# Mutating a minibinder against a Bacillota flavodoxin family protein

The target was a flavodoxin family protein from Bacillota.

Target sequence: MKTMIVREYNTVMLPDSYLLDLNTHQIKGCCGCWTCWWKTPGRCIHHDLDCFYHHYITAEKVTFYLTVSQGFISANLKTLFDRMIPLFLPYTNYGSGESMHDPRYERYPDIEIYYQDTFFNTAEKQIFEDYLQRTFYQFHSKTIHLTGETPGVRS

Starting binder sequence: GRKKRELKRLAREIERDLENGEYSEELLENFMMAQILFMAIPHSEFSEEEIKEFKATFRRVDKVLRELQ

Predicted complex (target, then binder):
Amino acid sequence: MKTMIVREYNTVMLPDSYLLDLNTHQIKGCCGCWTCWWKTPGRCIHHDLDCFYHHYITAEKVTFYLTVSQGFISANLKTLFDRMIPLFLPYTNYGSGESMHDPRYERYPDIEIYYQDTFFNTAEKQIFEDYLQRTFYQFHSKTIHLTGETPGVRS
Amino acid sequence: GRKKRELKRLAREIERDLENGEYSEELLENFMMAQILFMAIPHSEFSEEEIKEFKATFRRVDKVLRELQ
């Protein structure tokens, strides 16, 4: 099984998984140039995520280890999400009643998310989980599982 | 309307280029313009079959361009 890990904190590494560490890997912000749609389909001019794109679309599962930043996703994760557009086509699909970009590839990975549960109230936690579910649904993942973890227990 | 007719013209030119194996700057320019028109025309102006056909043509070009990189 090909797997990939995206993490925002240290965790036990699987020896055969590709790792993207959001604390050490510099990810440039999307500049809105649309080159990945028009001139070099599937490839961004920044090239800092070329390996990520390849491993993401060939993985059967991608596991995220996320922190909660001021009640929501981190700025680094948001930057990564903005940089996901090369994986999709410019056109949208309205057949489901929702507007989402058509897939560029034949399949997308299942998603597993572990996050450090630092929420004070249930409503903020629900907004966070709903956002992630929606995001990966729009990224065409069929299975999306989230697990909140008590901080400091999984060192 | 007028934009839809131009889109159909561009799609036919693109399909001709694909059949002939002609992967020039003209194909890229026509592909870019066809995509812009397709996204600018209201969804309701297309039948489901038309959408499927345009998307199929665009996917073929997308795959060819990715393979040339």

All structures and binding effects described here were computed, and none was measured.

## Phe38→Met/Lys55→Glu

The starting binder was the first reference. Its Phe38, in helix 2, lay against target Tyr91. Lys55, in helix 3, also touched Tyr91, hydrogen-bonded to the target's Thr92 backbone and formed a salt bridge with Asp102.

The mutant was predicted to bind more weakly and was dropped. It could not be placed reliably on the target. Glutamate would plausibly repel Asp102, although losing the aromatic ring may also have mattered.

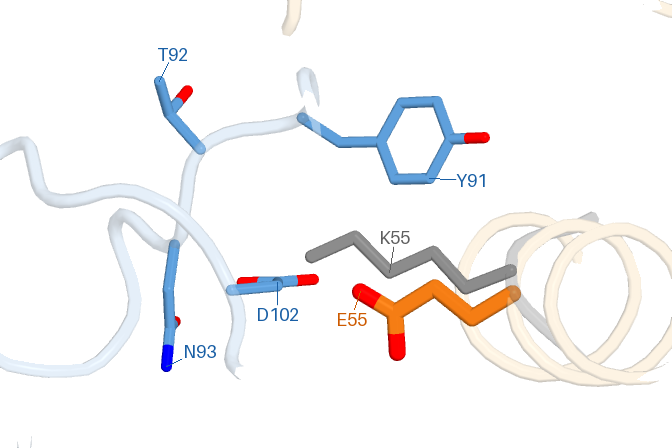
Lys55→Glu laid onto the reference pose near Tyr91, Thr92 and Asp102, with the old side chain gray, the new one orange and target residues blue. Throughout, dashed lines are the polar contacts of just the one model drawn; the discussion ignores those that don't recur across predictions.

## Phe31→Tyr

Binder Phe31, in helix 2, had no consistent contact with the target. Adding a hydroxyl left predicted binding about the same, and the reference stood. Tyr31 did reach target Trp38, but the contact apparently added little.

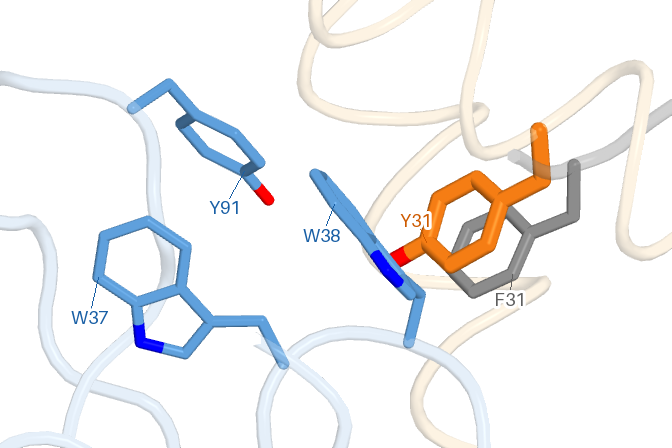
Phe31→Tyr with target Trp37, Trp38 and Tyr91.

## Arg66→Met

Arg66, in binder helix 3, rested against target Pro41 and Arg104, putting like charges close together. No appreciable change in binding was predicted, so arginine stayed.

Methionine kept both contacts without the repulsion. Elsewhere, binder Ile36 and Met39 gained target Trp34, and binder Asp62 gained Pro41. Binder Gln35 and Ile36 lost target Trp38, however, and Arg59 lost Leu89. These shifts may have offset any electrostatic relief.

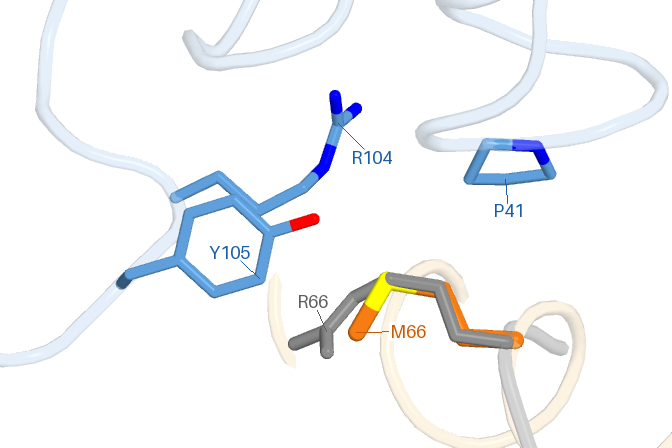
Arg66→Met beside target Pro41, Arg104 and Tyr105.

## Ile36→Val/Lys55→Thr

Ile36, in binder helix 2, touched target Trp38, while Lys55 engaged target Tyr91, Thr92 and Asp102. The pair was expected to hurt binding and was not kept.

The modelled pose was uncertain. Both replacements were shorter, and threonine could not form a salt bridge, so lost reach or charge was a plausible cause.

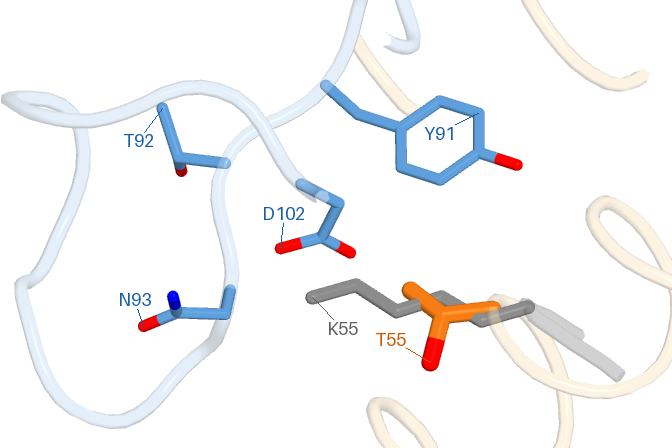
Lys55→Thr near target Tyr91, Thr92, Asn93 and Asp102.

## Leu65→Tyr

Leu65, late in binder helix 3, sat against target Pro41. The mutation was neutral in the prediction, and the reference was retained. Tyrosine still met Pro41, while binder Gln69 lost target Thr40. There seemed to be room for a ring but no reward for it.

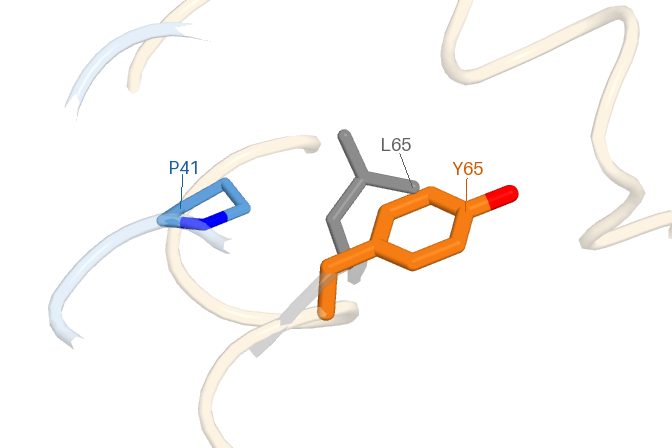
Leu65→Tyr beside target Pro41.

## Phe38→Ser/Gln69→Lys

Binder Phe38 contacted target Tyr91. Gln69, the binder's last residue, touched target Thr40 and Arg43 and hydrogen-bonded to the Pro41 backbone. The result was a predicted loss, and neither mutation was kept.

No dependable pose emerged. Serine removed a broad nonpolar surface, and lysine could have brought positive charge near Arg43. Either might have been responsible.

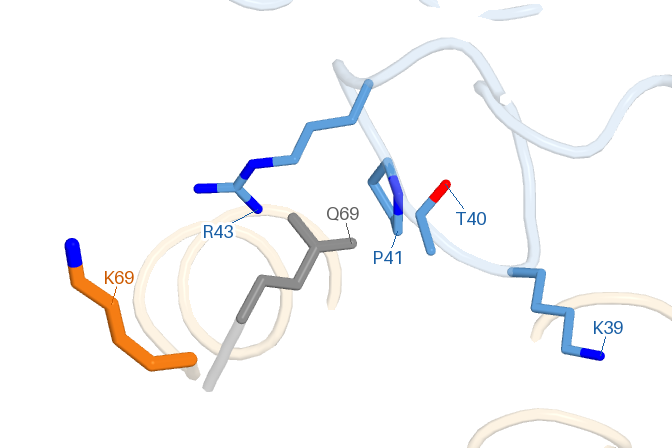
Gln69→Lys near target Lys39, Thr40, Pro41 and Arg43.

## Gln35→Met

Gln35, in binder helix 2, lay against target Trp38. With methionine there, the binder was predicted to bind much more tightly, and this mutant became the reference.

Met35 kept Trp38 and added target Pro90. Binder Phe38 and Lys55 both gained target Tyr94, while Ile36 lost Trp38. A flexible, nonpolar side chain probably suited the tryptophan and proline rings better than an amide, which is costly to strip of water without hydrogen-bond partners.

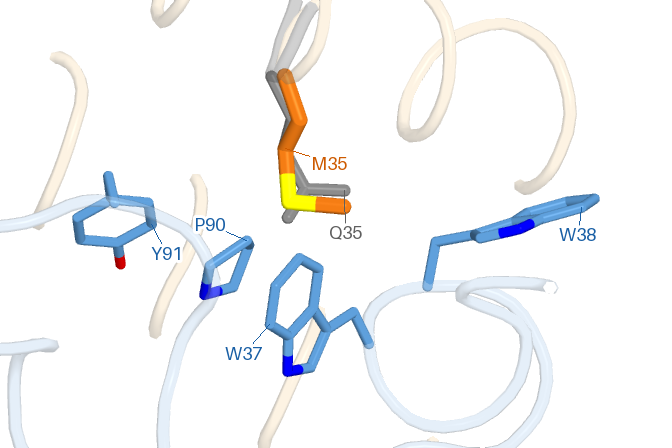
Gln35→Met among target Trp37, Trp38, Pro90 and Tyr91.

## Met39→Gln/Lys55→Glu

In the new reference, Met39 of helix 2 touched target Trp34, Pro90 and Tyr91. Binder Lys55 lay against target Tyr91 and Tyr94 and retained its bonds to Thr92 and Asp102. A large predicted loss ruled out this mutant.

Its position on the target was unresolved. An amide among nonpolar rings and an acid facing Asp102 both looked unfavorable, but their effects could not be separated.

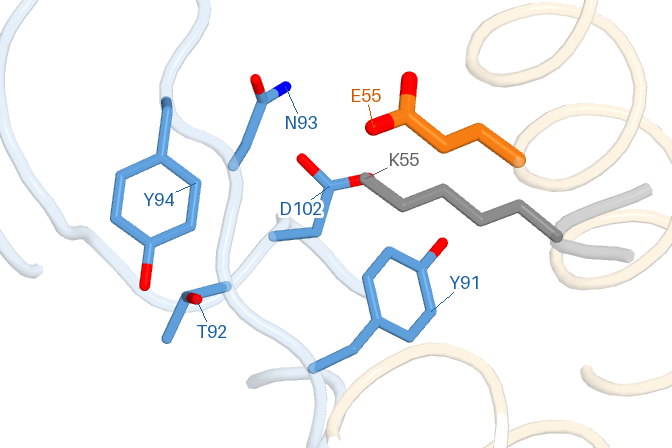
Lys55→Glu near target Tyr91, Thr92, Tyr94 and Asp102.

## Phe31→Tyr with Met35 present

By now, binder Phe31 already touched target Trp38. Predicted binding hardly moved with tyrosine, and the reference stayed. Tyr31 preserved the contact, and binder Asp62 gained target Leu89. Either ring appeared adequate against the tryptophan.

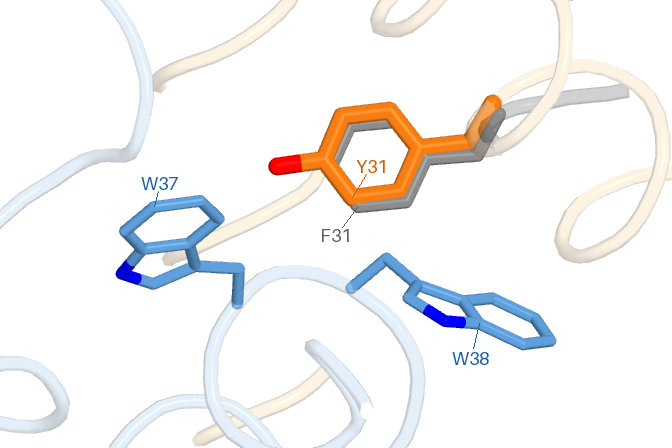
Phe31→Tyr beside target Trp37 and Trp38.

## Met32→Leu

Met32, in binder helix 2, also rested on target Trp38. Leucine gave a predicted gain and was carried into the reference.

Leu32 had the same partner. Binder Met35 gained target Tyr91 as Lys55 lost it, and binder Arg59 formed a salt bridge with target Asp102. The less flexible leucine may have seated the helix better, though its own contacts did not explain the gain.

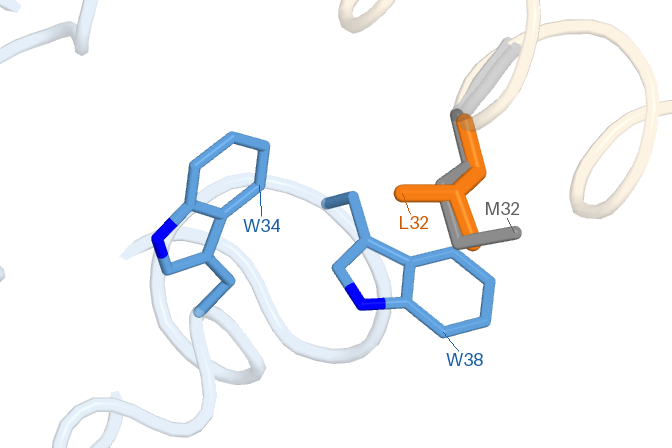
Met32→Leu near target Trp34 and Trp38.

## Leu32→Phe

The binder's newly placed Leu32 contacted target Trp38. Phenylalanine was expected neither to help nor to hurt, so leucine remained. Phe32 met the same tryptophan, suggesting that the site accepted a larger hydrophobic group without needing an aromatic one.

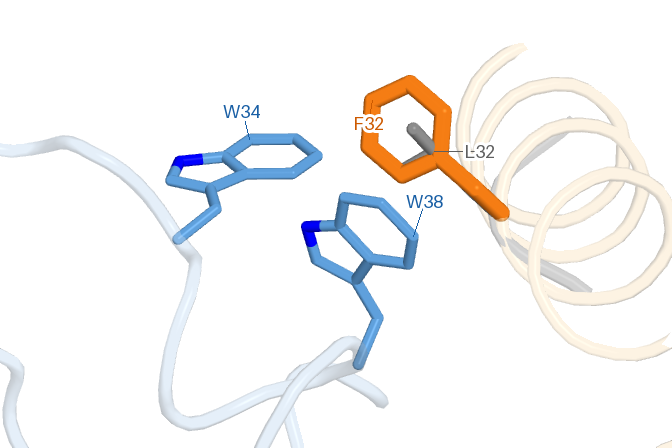
Leu32→Phe near target Trp34 and Trp38.

## Phe31→Tyr/His43→Lys

Binder Phe31 touched target Trp38, and His43, in the loop after helix 2, touched target Tyr94. The mutant was predicted to bind about as well as the reference and was not adopted.

Both contacts survived. Tyr31 also hydrogen-bonded to target Tyr91, and binder Asp62 gained target Leu89. The new hydrogen bond may simply have replaced one to water.

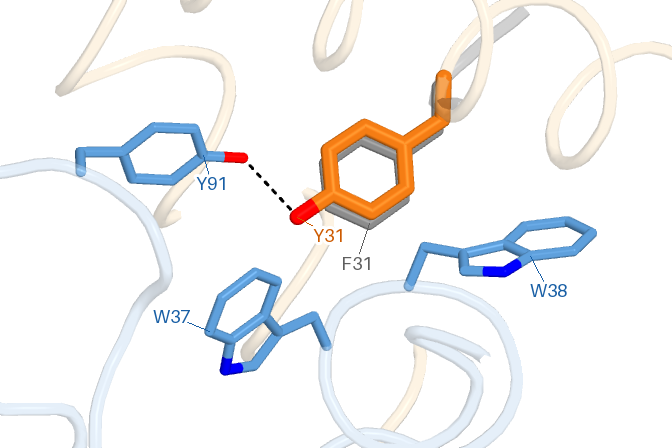
Phe31→Tyr with target Trp37, Trp38 and Tyr91.

## Leu65→Ile/Gln69→Gly

Binder Leu65 lay against target Pro41, while the terminal Gln69 now only grazed target Arg43. Much weaker binding was predicted, and the pair was discarded.

Ile65 still touched Pro41, and the Gly69 backbone hydrogen-bonded to Arg43, but the salt bridge from binder Arg59 to target Asp102 disappeared. Isoleucine and glycine both favor helices less than the residues they replaced, so the end of helix 3 may have loosened. The contacts alone did not account for so large a loss.

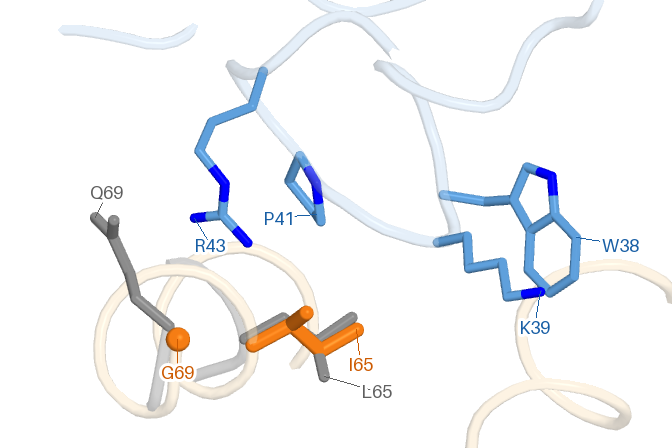
Leu65→Ile/Gln69→Gly near target Trp38, Lys39, Pro41 and Arg43.

## Glu48→Lys

Glu48, early in binder helix 3, made no lasting contact with the target. Reversing its charge had essentially no predicted effect, and the reference was unchanged. Lys48 found no steady partner either, as expected for a position away from the interface.

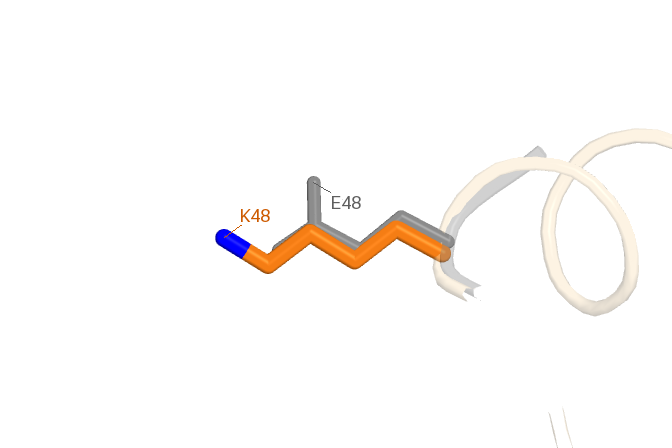
Glu48→Lys, with no target residue near enough to be drawn.

## Lys55→Asn

Binder Lys55 still hydrogen-bonded to the target's Thr92 backbone and paired with Asp102. This single mutation was expected to hurt binding severely, and lysine was retained.

The mutant had no trustworthy pose. Like the glutamate and threonine tried earlier, asparagine lacked lysine's length and positive charge, which were probably needed to engage both partners. This time no second mutation clouded the result.

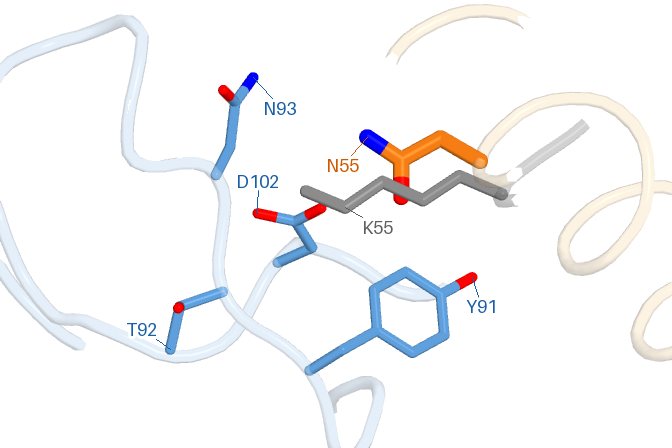
Lys55→Asn near target Tyr91, Thr92, Asn93 and Asp102.

## Leu28→Tyr/Phe58→Leu

Leu28, in binder helix 2, touched target Trp38, and Phe58, in helix 3, touched target Tyr91. Together the mutations were expected to help binding, and the mutant became the reference.

Tyr28 reached target Lys39 as well as Trp38, Leu58 kept Tyr91, and binder Asp62 shifted from target Pro41 to Leu89. Tyrosine may have covered more surface, or leucine may have fitted more comfortably against Tyr91. Neither was tested alone.

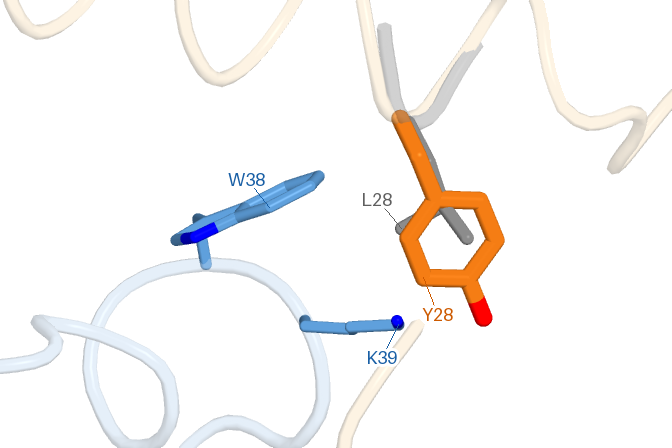
Leu28→Tyr beside target Trp38 and Lys39.

## Leu58→Ser/Arg59→Met

Binder Leu58 lay against target Tyr91. Its helix 3 neighbor Arg59 touched target Leu89 and hydrogen-bonded to the Pro103 backbone. The mutant showed a predicted loss and was set aside.

Ser58 touched and hydrogen-bonded to Tyr91, but Met59 merely brushed target Leu89, Pro103 and Arg104. Binder Phe54 gained Tyr91, and Asp62 traded Leu89 for closer packing against Arg104. These additions apparently did not make up for less nonpolar bulk at 58, the missing hydrogen bond at 59, or both.

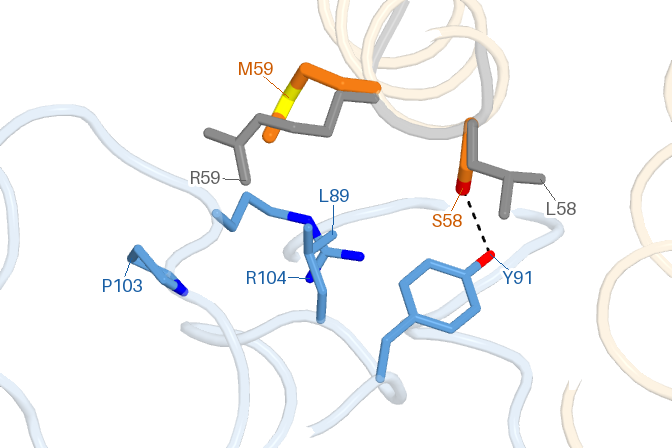
Leu58→Ser/Arg59→Met among target Leu89, Tyr91, Pro103 and Arg104.

## Phe31→Ser/Arg59→Trp

Binder Phe31 contacted target Trp38, and Arg59 engaged target Leu89 and the Pro103 backbone. The combination was predicted to bind far more weakly, so the reference stood.

Ser31 had no steady target contact. Trp59 instead hydrogen-bonded to the target's Arg104 backbone and touched Glu106. Binder Lys63 formed a salt bridge with Glu106, Lys55 packed against target Asp102 and Asp62 against Arg104, while Leu65 lost Pro41. Uncovering Trp38 or displacing helix 3 could each have outweighed the new contacts.

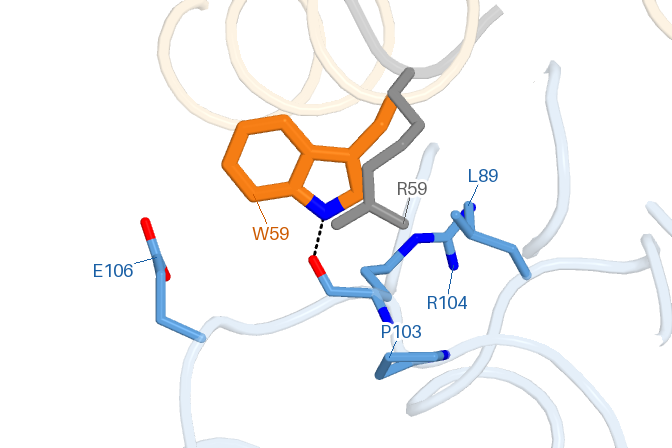
Arg59→Trp near target Leu89, Pro103, Arg104 and Glu106.

## His43→Met/Asp62→Gln

The binder's loop residue His43 touched target Tyr94. Asp62, in helix 3, touched target Leu89 and formed a salt bridge with Arg104. The predicted loss was large, and the mutant was not kept.

No reliable pose was obtained. Neutral glutamine could not preserve the salt bridge, which made it a plausible cause. Lysine had been tolerated at 43, but that did not clear methionine.

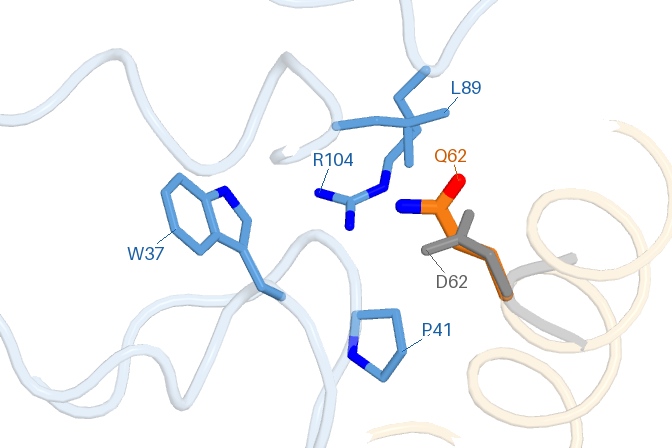
Asp62→Gln laid onto the reference pose near target Trp37, Pro41, Leu89 and Arg104.

## The final binder

The best design carried Leu28→Tyr/Met32→Leu/Gln35→Met/Phe58→Leu. It was predicted to bind much more tightly than the starting binder, with a confidently modelled interface.

Final binder sequence: GRKKRELKRLAREIERDLENGEYSEELYENFLMAMILFMAIPHSEFSEEEIKEFKATLRRVDKVLRELQ

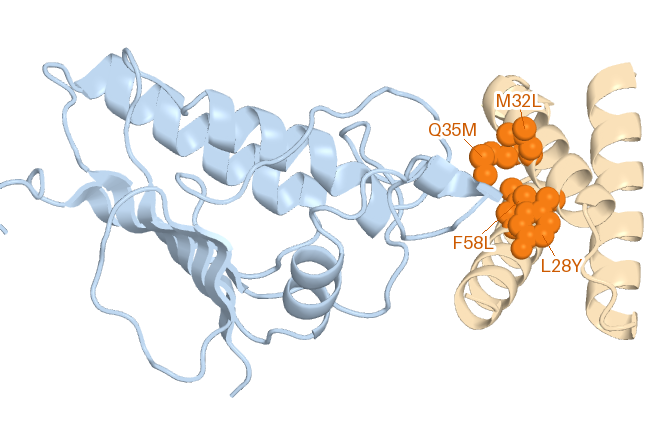
The final complex, with the target pale blue, the binder pale orange and side chains that differ from the start shown as orange spheres.

## What the predictions favored against this target

The predictions favored a largely nonpolar face on binder helix 2. The clearest gain came from Met35, which ended up among target Trp34, Trp37, Trp38, Pro90 and Tyr91. Around it, target Trp38 accepted leucine or phenylalanine at binder position 32 and phenylalanine or tyrosine at 31. Binder Ile36, Phe38 and Met39 completed the cover over target Trp34, Pro90, Tyr91 and Tyr94. Tyr28 and Leu58 were favored as a pair.

On helix 3, the strongest evidence was for a long, positive side chain at 55, with lysine linking the target's Thr92 backbone and Asp102. The models also supported keeping binder Arg59 at the target's Pro103 backbone and Asp62 opposite Arg104, although these were changed only alongside other positions. Binder Leu65, Arg66 and Gln69 lay around target Pro41, where tyrosine at 65 or methionine at 66 made little predicted difference.

The changes to avoid were replacing Lys55 with a shorter neutral or acidic residue and, less certainly, putting small or polar residues at 31, 38, 39 or 58 or combining isoleucine and glycine at the end of helix 3. Extra contacts alone were a poor guide, since several mutants added hydrogen bonds or a salt bridge with no predicted gain.